Side-chain changes in a minibinder against a Fido domain protein

Target, a Fido domain-containing protein from Lactobacillaceae (possibly one domain of it): MIYLTREEYISINQLVLRKANSSVIGVQYPQGLDIVVEQPGQVLFGRVLYPNIWIKAAFIIQKITKKHIFQDGNKRTALLAGLTFLKVDGYRLSFTSDEGESLILSVPDSPDNEEIMLTLAEWLKKHCVNFKD

Starting binder, 75 residues: MDEFLKDKTLEERYEYYYKVAKEQAEKDPKLAAKAFDKAIKEAEKMKSPELKIKAILSYMAFSNKETVEILKNPN

Computed backbone of the complex, before any changes:
Amino acid sequence: MIYLTREEYISINQLVLRKANSSVIGVQYPQGLDIVVEQPGQVLFGRVLYPNIWIKAAFIIQKITKKHIFQDGNKRTALLAGLTFLKVDGYRLSFTSDEGESLILSVPDSPDNEEIMLTLAEWLKKHCVNFKD
Amino acid sequence: MDEFLKDKTLEERYEYYYKVAKEQAEKDPKLAAKAFDKAIKEAEKMKSPELKIKAILSYMAFSNKETVEILKNPN
């Protein structure tokens, strides 16, 4: 399992904001970013905290969005971070523009809880075109 | 590595693979995907998260036109 580094998350946000011509660049919640970097790979009491790649990706997307990790661009950064994580681990998604837009708009309005995270994980898995068992 | 690149710097190799990937994206998607992966490897050798992420996002934009539209939308 290949995980993204702190610097890689920041680079995604910078590229999103460059394309959007945003003037507000930076990490708003540094400890939250540390959680996003560290938690996907965590083991607690001998148990993998986020047991599969889909749940790990869903955690990344949900937490960047809901915890306002960056000063700006959190929605797009969250999606691209999740997709980047899947790509470096050998997975690619396919979805329509409408489906992607619905995803970006729905996560901010949803509760920051496990039920939503698991629903998002199933969505990511369903839209994978080159997944493993 | 391609033989004619042996004497090039890491940055020159990255730019070559990135350029090839972009040029071949529509004509030969499999070649373009390999070129993006090679650009990513050069960026890792350079220890450049920025160049690595640039190549990955370009690959995703090439691989999924819907991703391109999402990236362009400010919201």

The site was mostly helical. It included the target's hydrophobic Ile12, Leu15, Leu79, Leu80 and Leu83, its charged Glu8, Arg76 and Lys87, and a strand and loop from Arg92 to Ser97. The binder faced it mainly with helices 3 and 4. All structures and binding outcomes here were computational estimates, and none was measured. Each trial mutated the binder, beginning from the best design so far.

Trial 1. The mutations were asparagine 64 to tryptophan, glutamate 66 to asparagine and asparagine 75 to aspartate. Glu66, in helix 4, lay against target Phe95 and Ser97, while both loop asparagines only grazed the target. The variant scored level with the start, which was retained. Trp64 reached target Leu83 and Arg92, and Asn66 kept the old partners, with no net benefit.

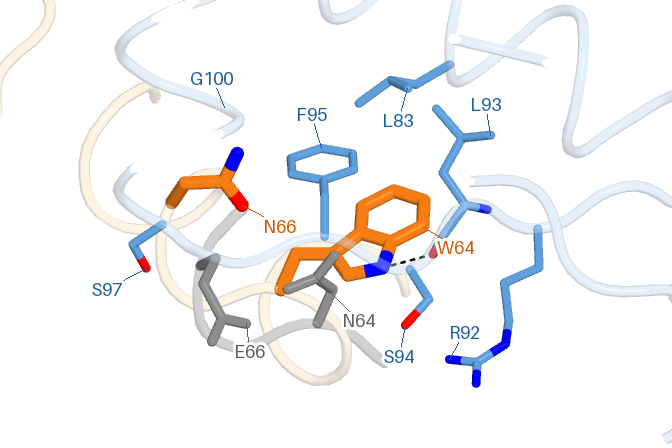
Glutamate 66 to asparagine and asparagine 64 to tryptophan (old side chains gray, new orange), with target Leu83, Arg92 and Phe95 in blue. Here and below, any dashes link polar atoms that lie close in one sampled model; some don't hold up in repeat predictions, and the text doesn't count them.

Trial 2. Isoleucine 53 was changed to proline, and asparagine 64 to aspartate. Ile53, in helix 3, nestled among target Glu8, Ser11, Ile12 and Leu15. By the model, this variant was far less likely to bind, and it could not be placed reliably. Proline may have disturbed the helix and its packing, though neither mutation was tested alone.

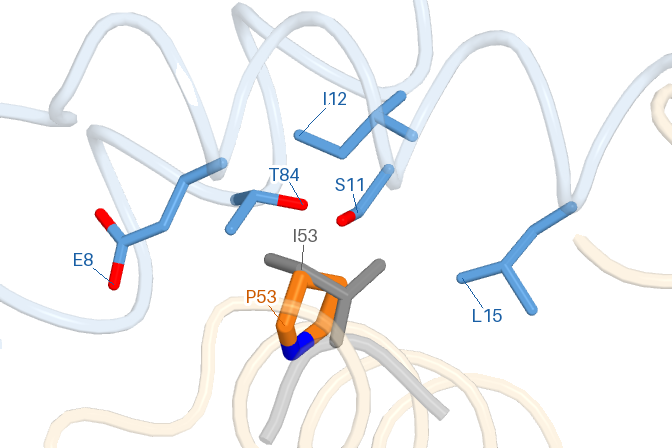
Isoleucine 53 to proline, beside target Glu8, Ser11, Ile12 and Leu15.

Trial 3. Lysine 52 to glutamate was paired with isoleucine 53 to phenylalanine. Lys52 had formed a salt bridge with target Glu8, which Ile53 also touched. The pair scored far below the start, with no dependable arrangement on the target. Repulsion between glutamates, crowding by the ring, or both could have been responsible.

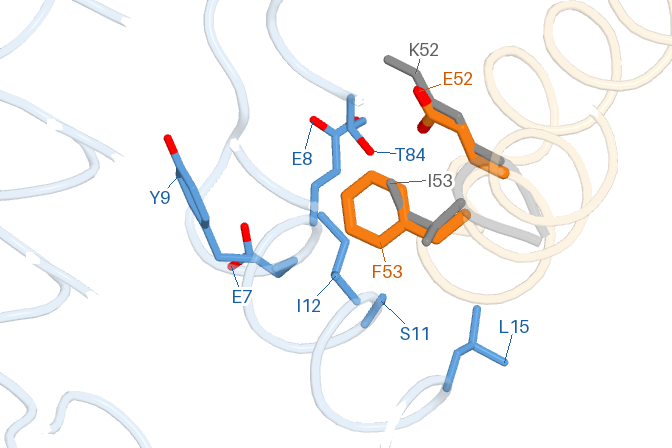
Isoleucine 53 to phenylalanine and lysine 52 to glutamate, overlaid on the earlier pose near target Glu8, Ile12 and Leu15.

Trial 4. The single mutation was serine 63 to glutamate, in helix 3, where serine had only brushed target Arg92. It scored far above the start and became the best design so far. Glu63 lay against target Arg92 and formed a salt bridge with target Lys87, replacing the one from binder Asp37. Binder Met60 also gained target Thr84 and Lys87. A longer, negative side chain probably suited this basic patch.

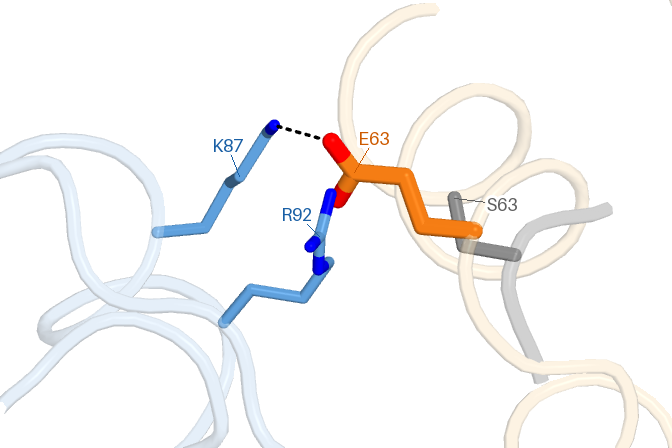
Serine 63 to glutamate, with target Lys87 and Arg92.

Trial 5. In helix 4, leucine 71, which rested on target Leu80, was changed to tyrosine. The modelled chance of binding hardly moved, and leucine stayed. Tyr71 met the same target residue, so the larger ring apparently added nothing useful in this setting.

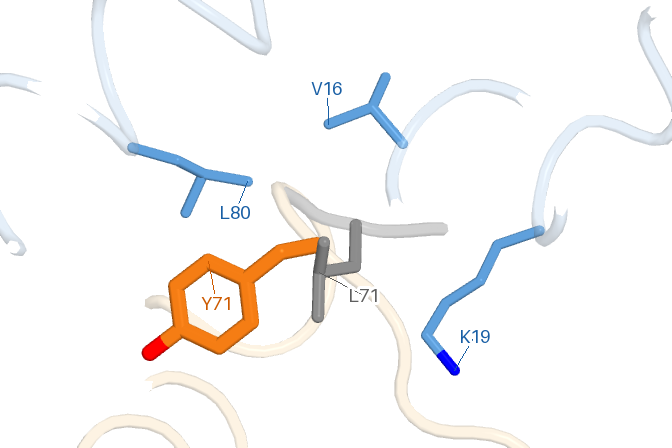
Leucine 71 to tyrosine, near target Val16, Lys19 and Leu80.

Trial 6. Asparagine 64 to tryptophan was tried alone. In the best design so far, Asn64 hydrogen-bonded to the backbone of target Leu93. The variant scored below that design. Trp64 contacted target Leu83 and Leu93 but lacked the hydrogen bond, and binder Glu66 lost contacts along target Phe95 to Ser97. The bulky ring may have displaced its neighbor, a cost not evident in the different sequence of trial 1.

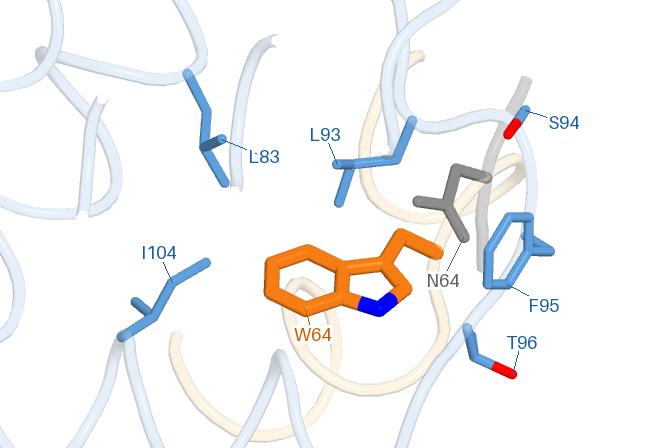
Asparagine 64 to tryptophan, with target Leu83, Leu93 and Phe95.

Trial 7. Methionine 60 to glutamine came with glutamate 63 to aspartate. Met60, in helix 3, had covered target Leu83, Thr84 and Lys87, the last also Glu63's salt-bridge partner. Binding became far less likely, by the model. Gln60 kept only target Leu83, adding a hydrogen bond to its backbone, and Asp63 paired with target Arg92 instead of Lys87. Lost hydrophobic packing and the acid's shorter reach were both plausible causes.

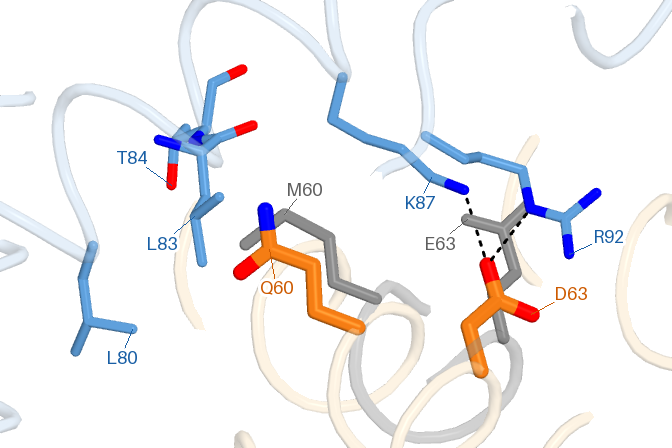
Methionine 60 to glutamine and glutamate 63 to aspartate, facing target Leu83, Lys87 and Arg92.

Trial 8. This trial combined isoleucine 53 to tyrosine, lysine 54 to methionine and glutamate 63 to tyrosine. Ile53 had sat against target Ile12 and Leu15, Lys54 had skimmed that leucine, and Glu63 had paired with target Lys87. The result scored far below the best design so far, and its placement was uncertain. Crowding at 53 or the missing charge at 63 could have explained it.

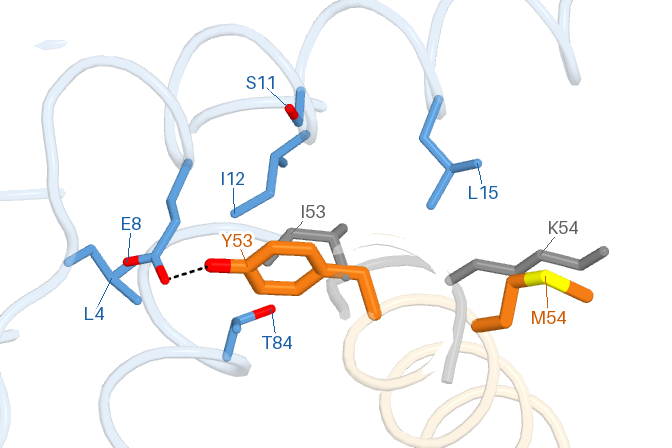
Isoleucine 53 to tyrosine and lysine 54 to methionine, near target Ser11, Ile12 and Leu15.

Trial 9. Lysines 52 and 54 were each changed to arginine, and asparagine 64 to glutamine. Their respective target partners had been Glu8, Leu15 (marginally) and the Leu93 backbone. The model rated the variant less likely to bind. All three interactions persisted, although Arg52 kept the salt bridge without lysine's close packing. The contacts offered little further explanation.

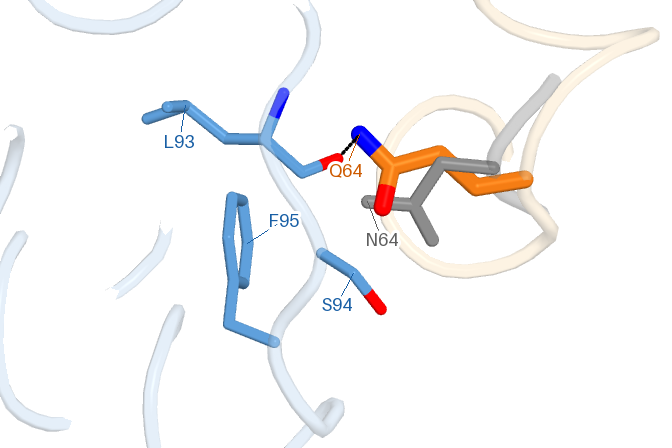
Asparagine 64 to glutamine, beside target Leu93, Ser94 and Phe95.

Trial 10. Helix 3 received isoleucine 53 to arginine, isoleucine 56 to methionine and tyrosine 59 to glutamate. The old residues had touched the target around Ile12, at Thr84 and at Lys87, respectively. This set scored far below the best design so far and gave no convincing complex. A charge in the largely nonpolar surroundings of position 53 was one suspect, but the other mutations could have contributed.

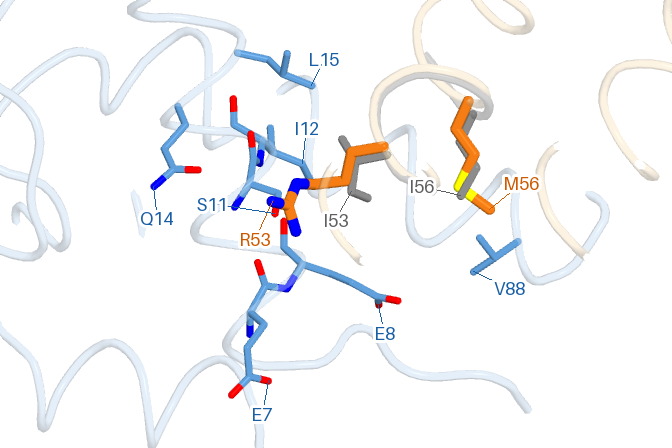
Isoleucine 53 to arginine and isoleucine 56 to methionine, superimposed on the earlier pose with target Ile12, Leu15 and Val88.

Trial 11. The mutations were aspartate 37 to arginine, glutamate 50 to tyrosine and threonine 67 to valine, in helices 2, 3 and 4. Asp37 now had no steady partner, while Glu50 grazed target Ser11 and Thr67 grazed target Leu80. The variant scored above the best design so far, and all three mutations were carried forward. Tyr50 lay on target Leu15 and hydrogen-bonded to target Arg18 and, through its own backbone, to target Ser11. Binder Lys54 and Leu57 also gained packing. Since Arg37 and Val67 made little contact, the tyrosine seemed the likeliest contributor, though it was not isolated.

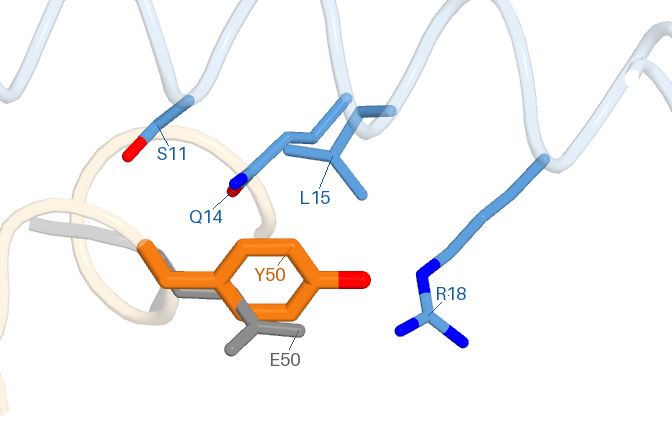
Glutamate 50 to tyrosine, with target Ser11, Gln14, Leu15 and Arg18.

Trial 12. Tyrosine 50, with its contacts to target Ser11, Leu15 and Arg18, was changed to tryptophan. The variant was about as likely to bind, by the model, and was not kept. Trp50 lost the hydrogen bonds but leaned on target Leu15 and Arg18, suggesting that packing could stand in for them.

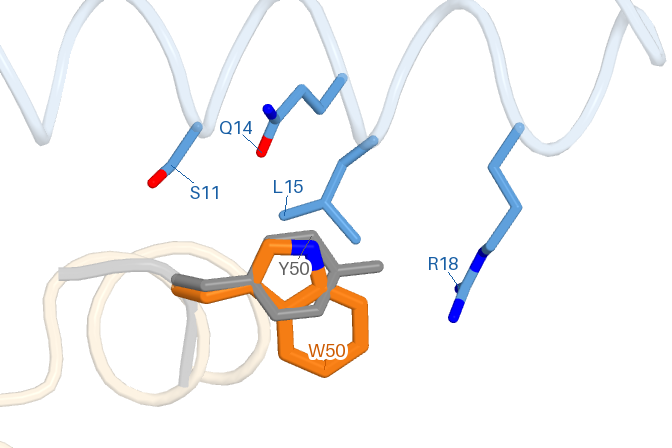
Tyrosine 50 to tryptophan, beside target Ser11, Leu15 and Arg18.

Trial 13. Tyrosine 50 to methionine and glutamate 63 to leucine replaced the partners of target Arg18 and Lys87. Together they scored far below the best design so far. No trustworthy binding geometry emerged. Putting a nonpolar residue beside the target's basic patch was a likely cause, although this pair could not establish it.

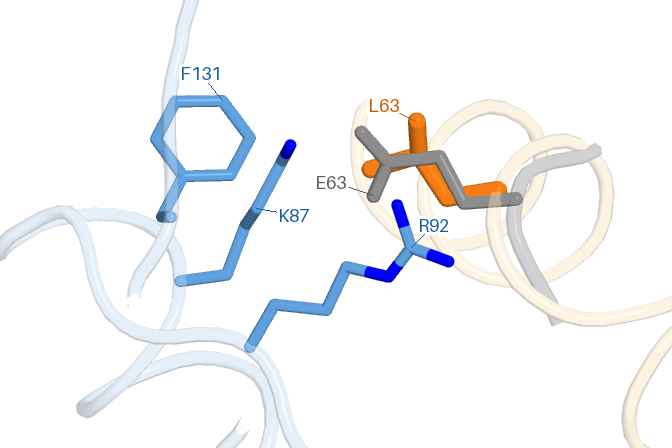
Glutamate 63 to leucine, laid over the earlier pose near target Lys87 and Arg92.

Trial 14. Methionine 60 to leucine accompanied asparagine 64 to methionine. Met60 had touched target Leu83, Thr84 and Lys87, whereas Asn64 now only skimmed target Leu93 and Ser94. The variant scored about the same, and neither mutation was adopted. Leu60 retained target Leu83 and Lys87, and Met64 met target Leu93 and Phe95. Another hydrophobic residue thus seemed acceptable at 60.

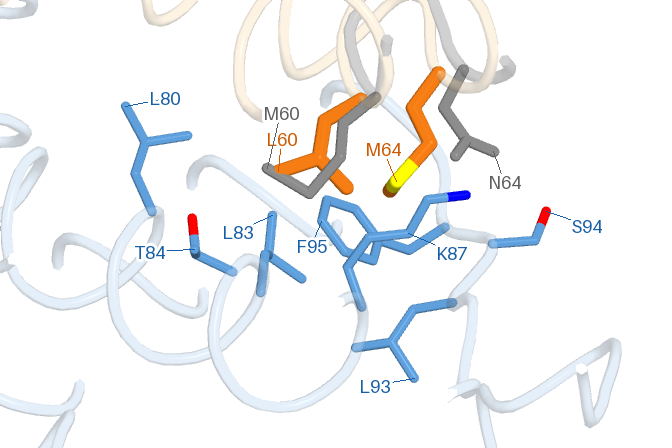
Methionine 60 to leucine and asparagine 64 to methionine, with target Leu83, Lys87, Leu93 and Phe95.

Trial 15. Proline 49 to alanine joined tyrosine 50 to leucine and methionine 60 to leucine. Pro49, in helix 3, had rested on target Glu7 and Glu8, Tyr50 on target Leu15, and Met60 around target Leu83. The model found no clear difference, so the best design so far stood. Ala49 kept both partners, and Leu50 held target Ser11 and Leu15 without reaching Arg18. Again, nonpolar packing at 50 and 60 appeared sufficient.

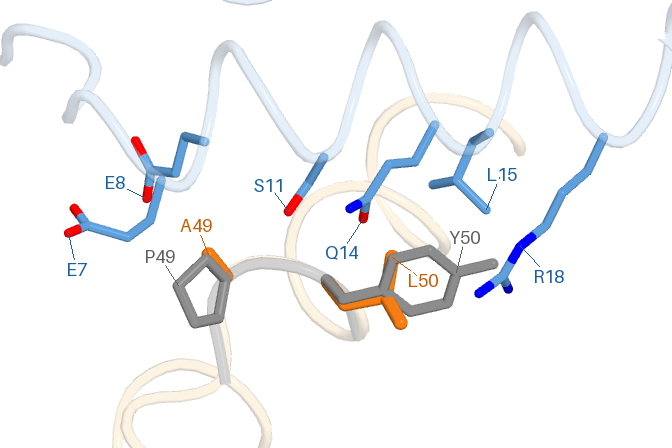
Tyrosine 50 to leucine and proline 49 to alanine, near target Glu7, Glu8, Ser11 and Leu15.

Trial 16. Tyrosine 50 and glutamate 63, which had engaged target Leu15 and Lys87 among others, were both changed to glutamine. This design was less likely to bind, by the model. Gln50 made only glancing contact, and Gln63 offered target Lys87 a hydrogen bond in place of the salt bridge. Either loss could have mattered, and a new salt bridge from binder Arg37 to target Asp133 did not make up the difference.

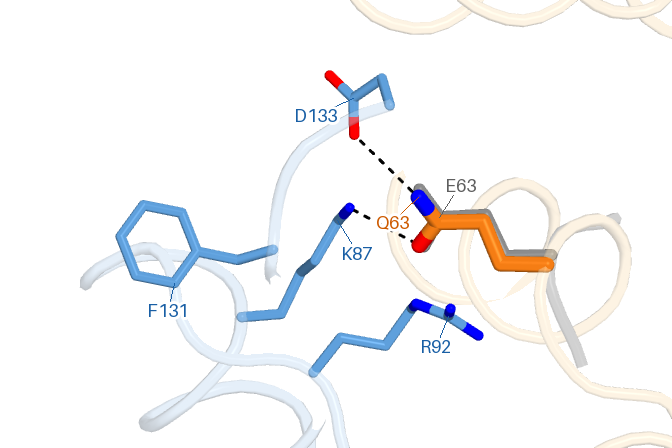
Glutamate 63 to glutamine, with target Lys87, Arg92 and Asp133.

Trial 17. Glutamate 63 to leucine was tested alone, at the position facing target Lys87 and Arg92. It scored far below the best design so far, and the binder could not be positioned with confidence. This mutation was therefore enough to produce a drop like that of trial 13, probably because leucine could neither pair with nor hydrogen-bond to the target's lysine.

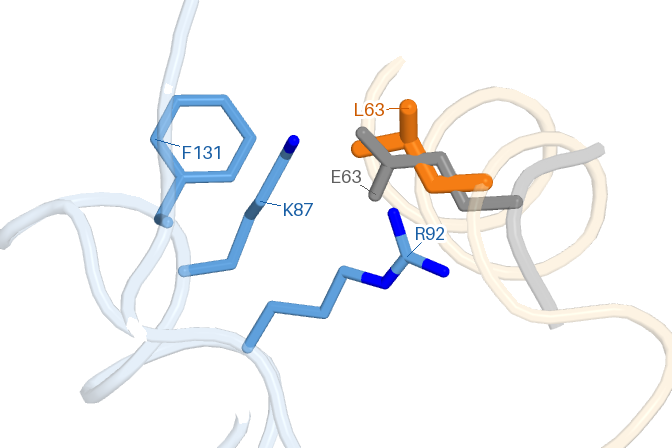
Glutamate 63 to leucine, overlaid on the earlier pose with target Lys87, Arg92 and Phe131.

Trial 18. Isoleucine 70 to tyrosine was combined with asparagine 73 to glutamine. Ile70, in helix 4, had contacted target Leu79, Leu80 and Phe95, and the loop backbone at Asn73 had hydrogen-bonded to target Arg76. The variant scored on a par with the best design so far and was set aside. Tyr70 kept only target Leu79, so the contacts did not explain its tolerance. Gln73 preserved the hydrogen bond, presumably because it needed no particular side chain.

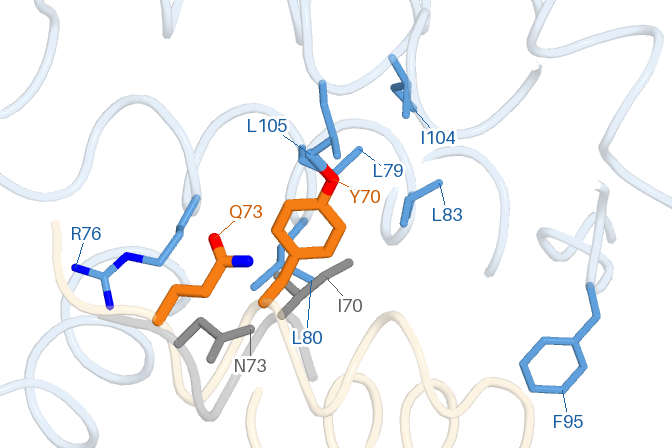
Isoleucine 70 to tyrosine and asparagine 73 to glutamine, beside target Arg76, Leu79, Leu80 and Phe95.

Trial 19. Helix 4 received valine 68 to lysine and leucine 71 to tyrosine. Val68 had no steady target contact, and Leu71 touched target Leu80. By the model, the variant was more likely to bind, and both mutations were kept. Lys68 found no steady partner, but Tyr71 now spanned target Leu15, Lys19 and Leu80. That broader packing may have helped. However, the same tyrosine had made no difference in trial 5, so the gain may have depended on Lys68 or the mutations from trial 11.

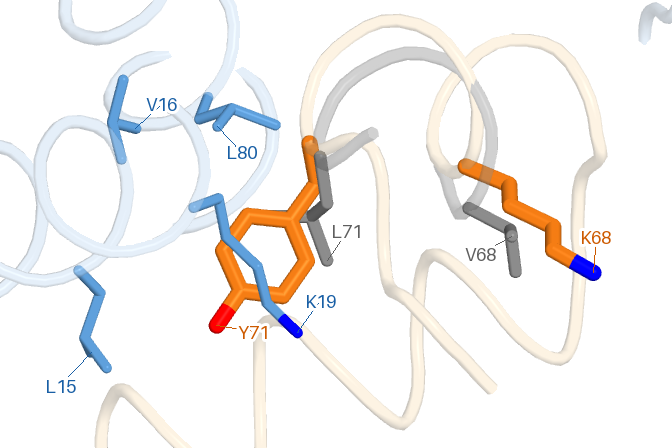
Leucine 71 to tyrosine and valine 68 to lysine, with target Leu15, Val16, Lys19 and Leu80.

The best design overall was that of trial 19: MDEFLKDKTLEERYEYYYKVAKEQAEKDPKLAAKAFRKAIKEAEKMKSPYLKIKAILSYMAFENKEVKEIYKNPN

It differed from the start by Arg37, Tyr50, Glu63, Val67, Lys68 and Tyr71. It scored far above the start, and its interface was predicted with confidence.

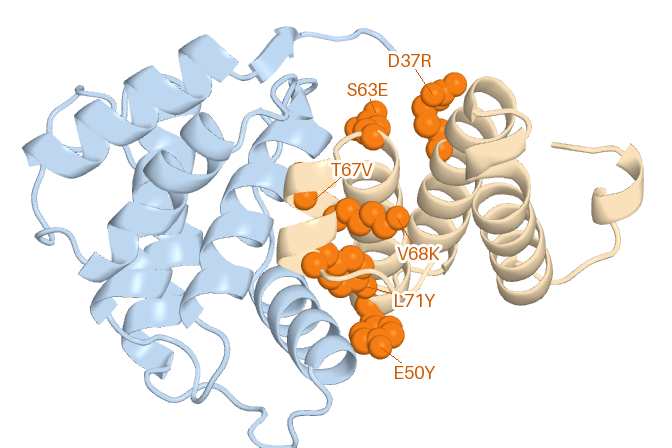
The final complex, with the target pale blue, the binder pale orange and side chains differing from the start as orange spheres.

The predictions most clearly favored glutamate at binder position 63, paired with target Lys87. Serine and leucine scored far below it, and variants carrying aspartate, glutamine or tyrosine there also fell, though alongside other mutations. They also favored keeping Ile53 against target Ile12 and Leu15, and Lys52 opposite target Glu8, although neither position was changed alone.

Around these anchors, the model preferred hydrophobic packing: an aromatic residue or leucine at 50 over target Leu15, methionine or leucine at 60 over target Leu83, and, in the final setting with Lys68, tyrosine at 71 reaching target Leu15, Lys19 and Leu80. Binder positions 49, 70 and 73 tolerated the replacements tried. The predictions argued against losing the charge at 63 or adding tryptophan alone at 64 and, less certainly because the mutations came in groups, against proline, aromatic or charged residues at 53, an acid at 52, and glutamine at 50 or 60.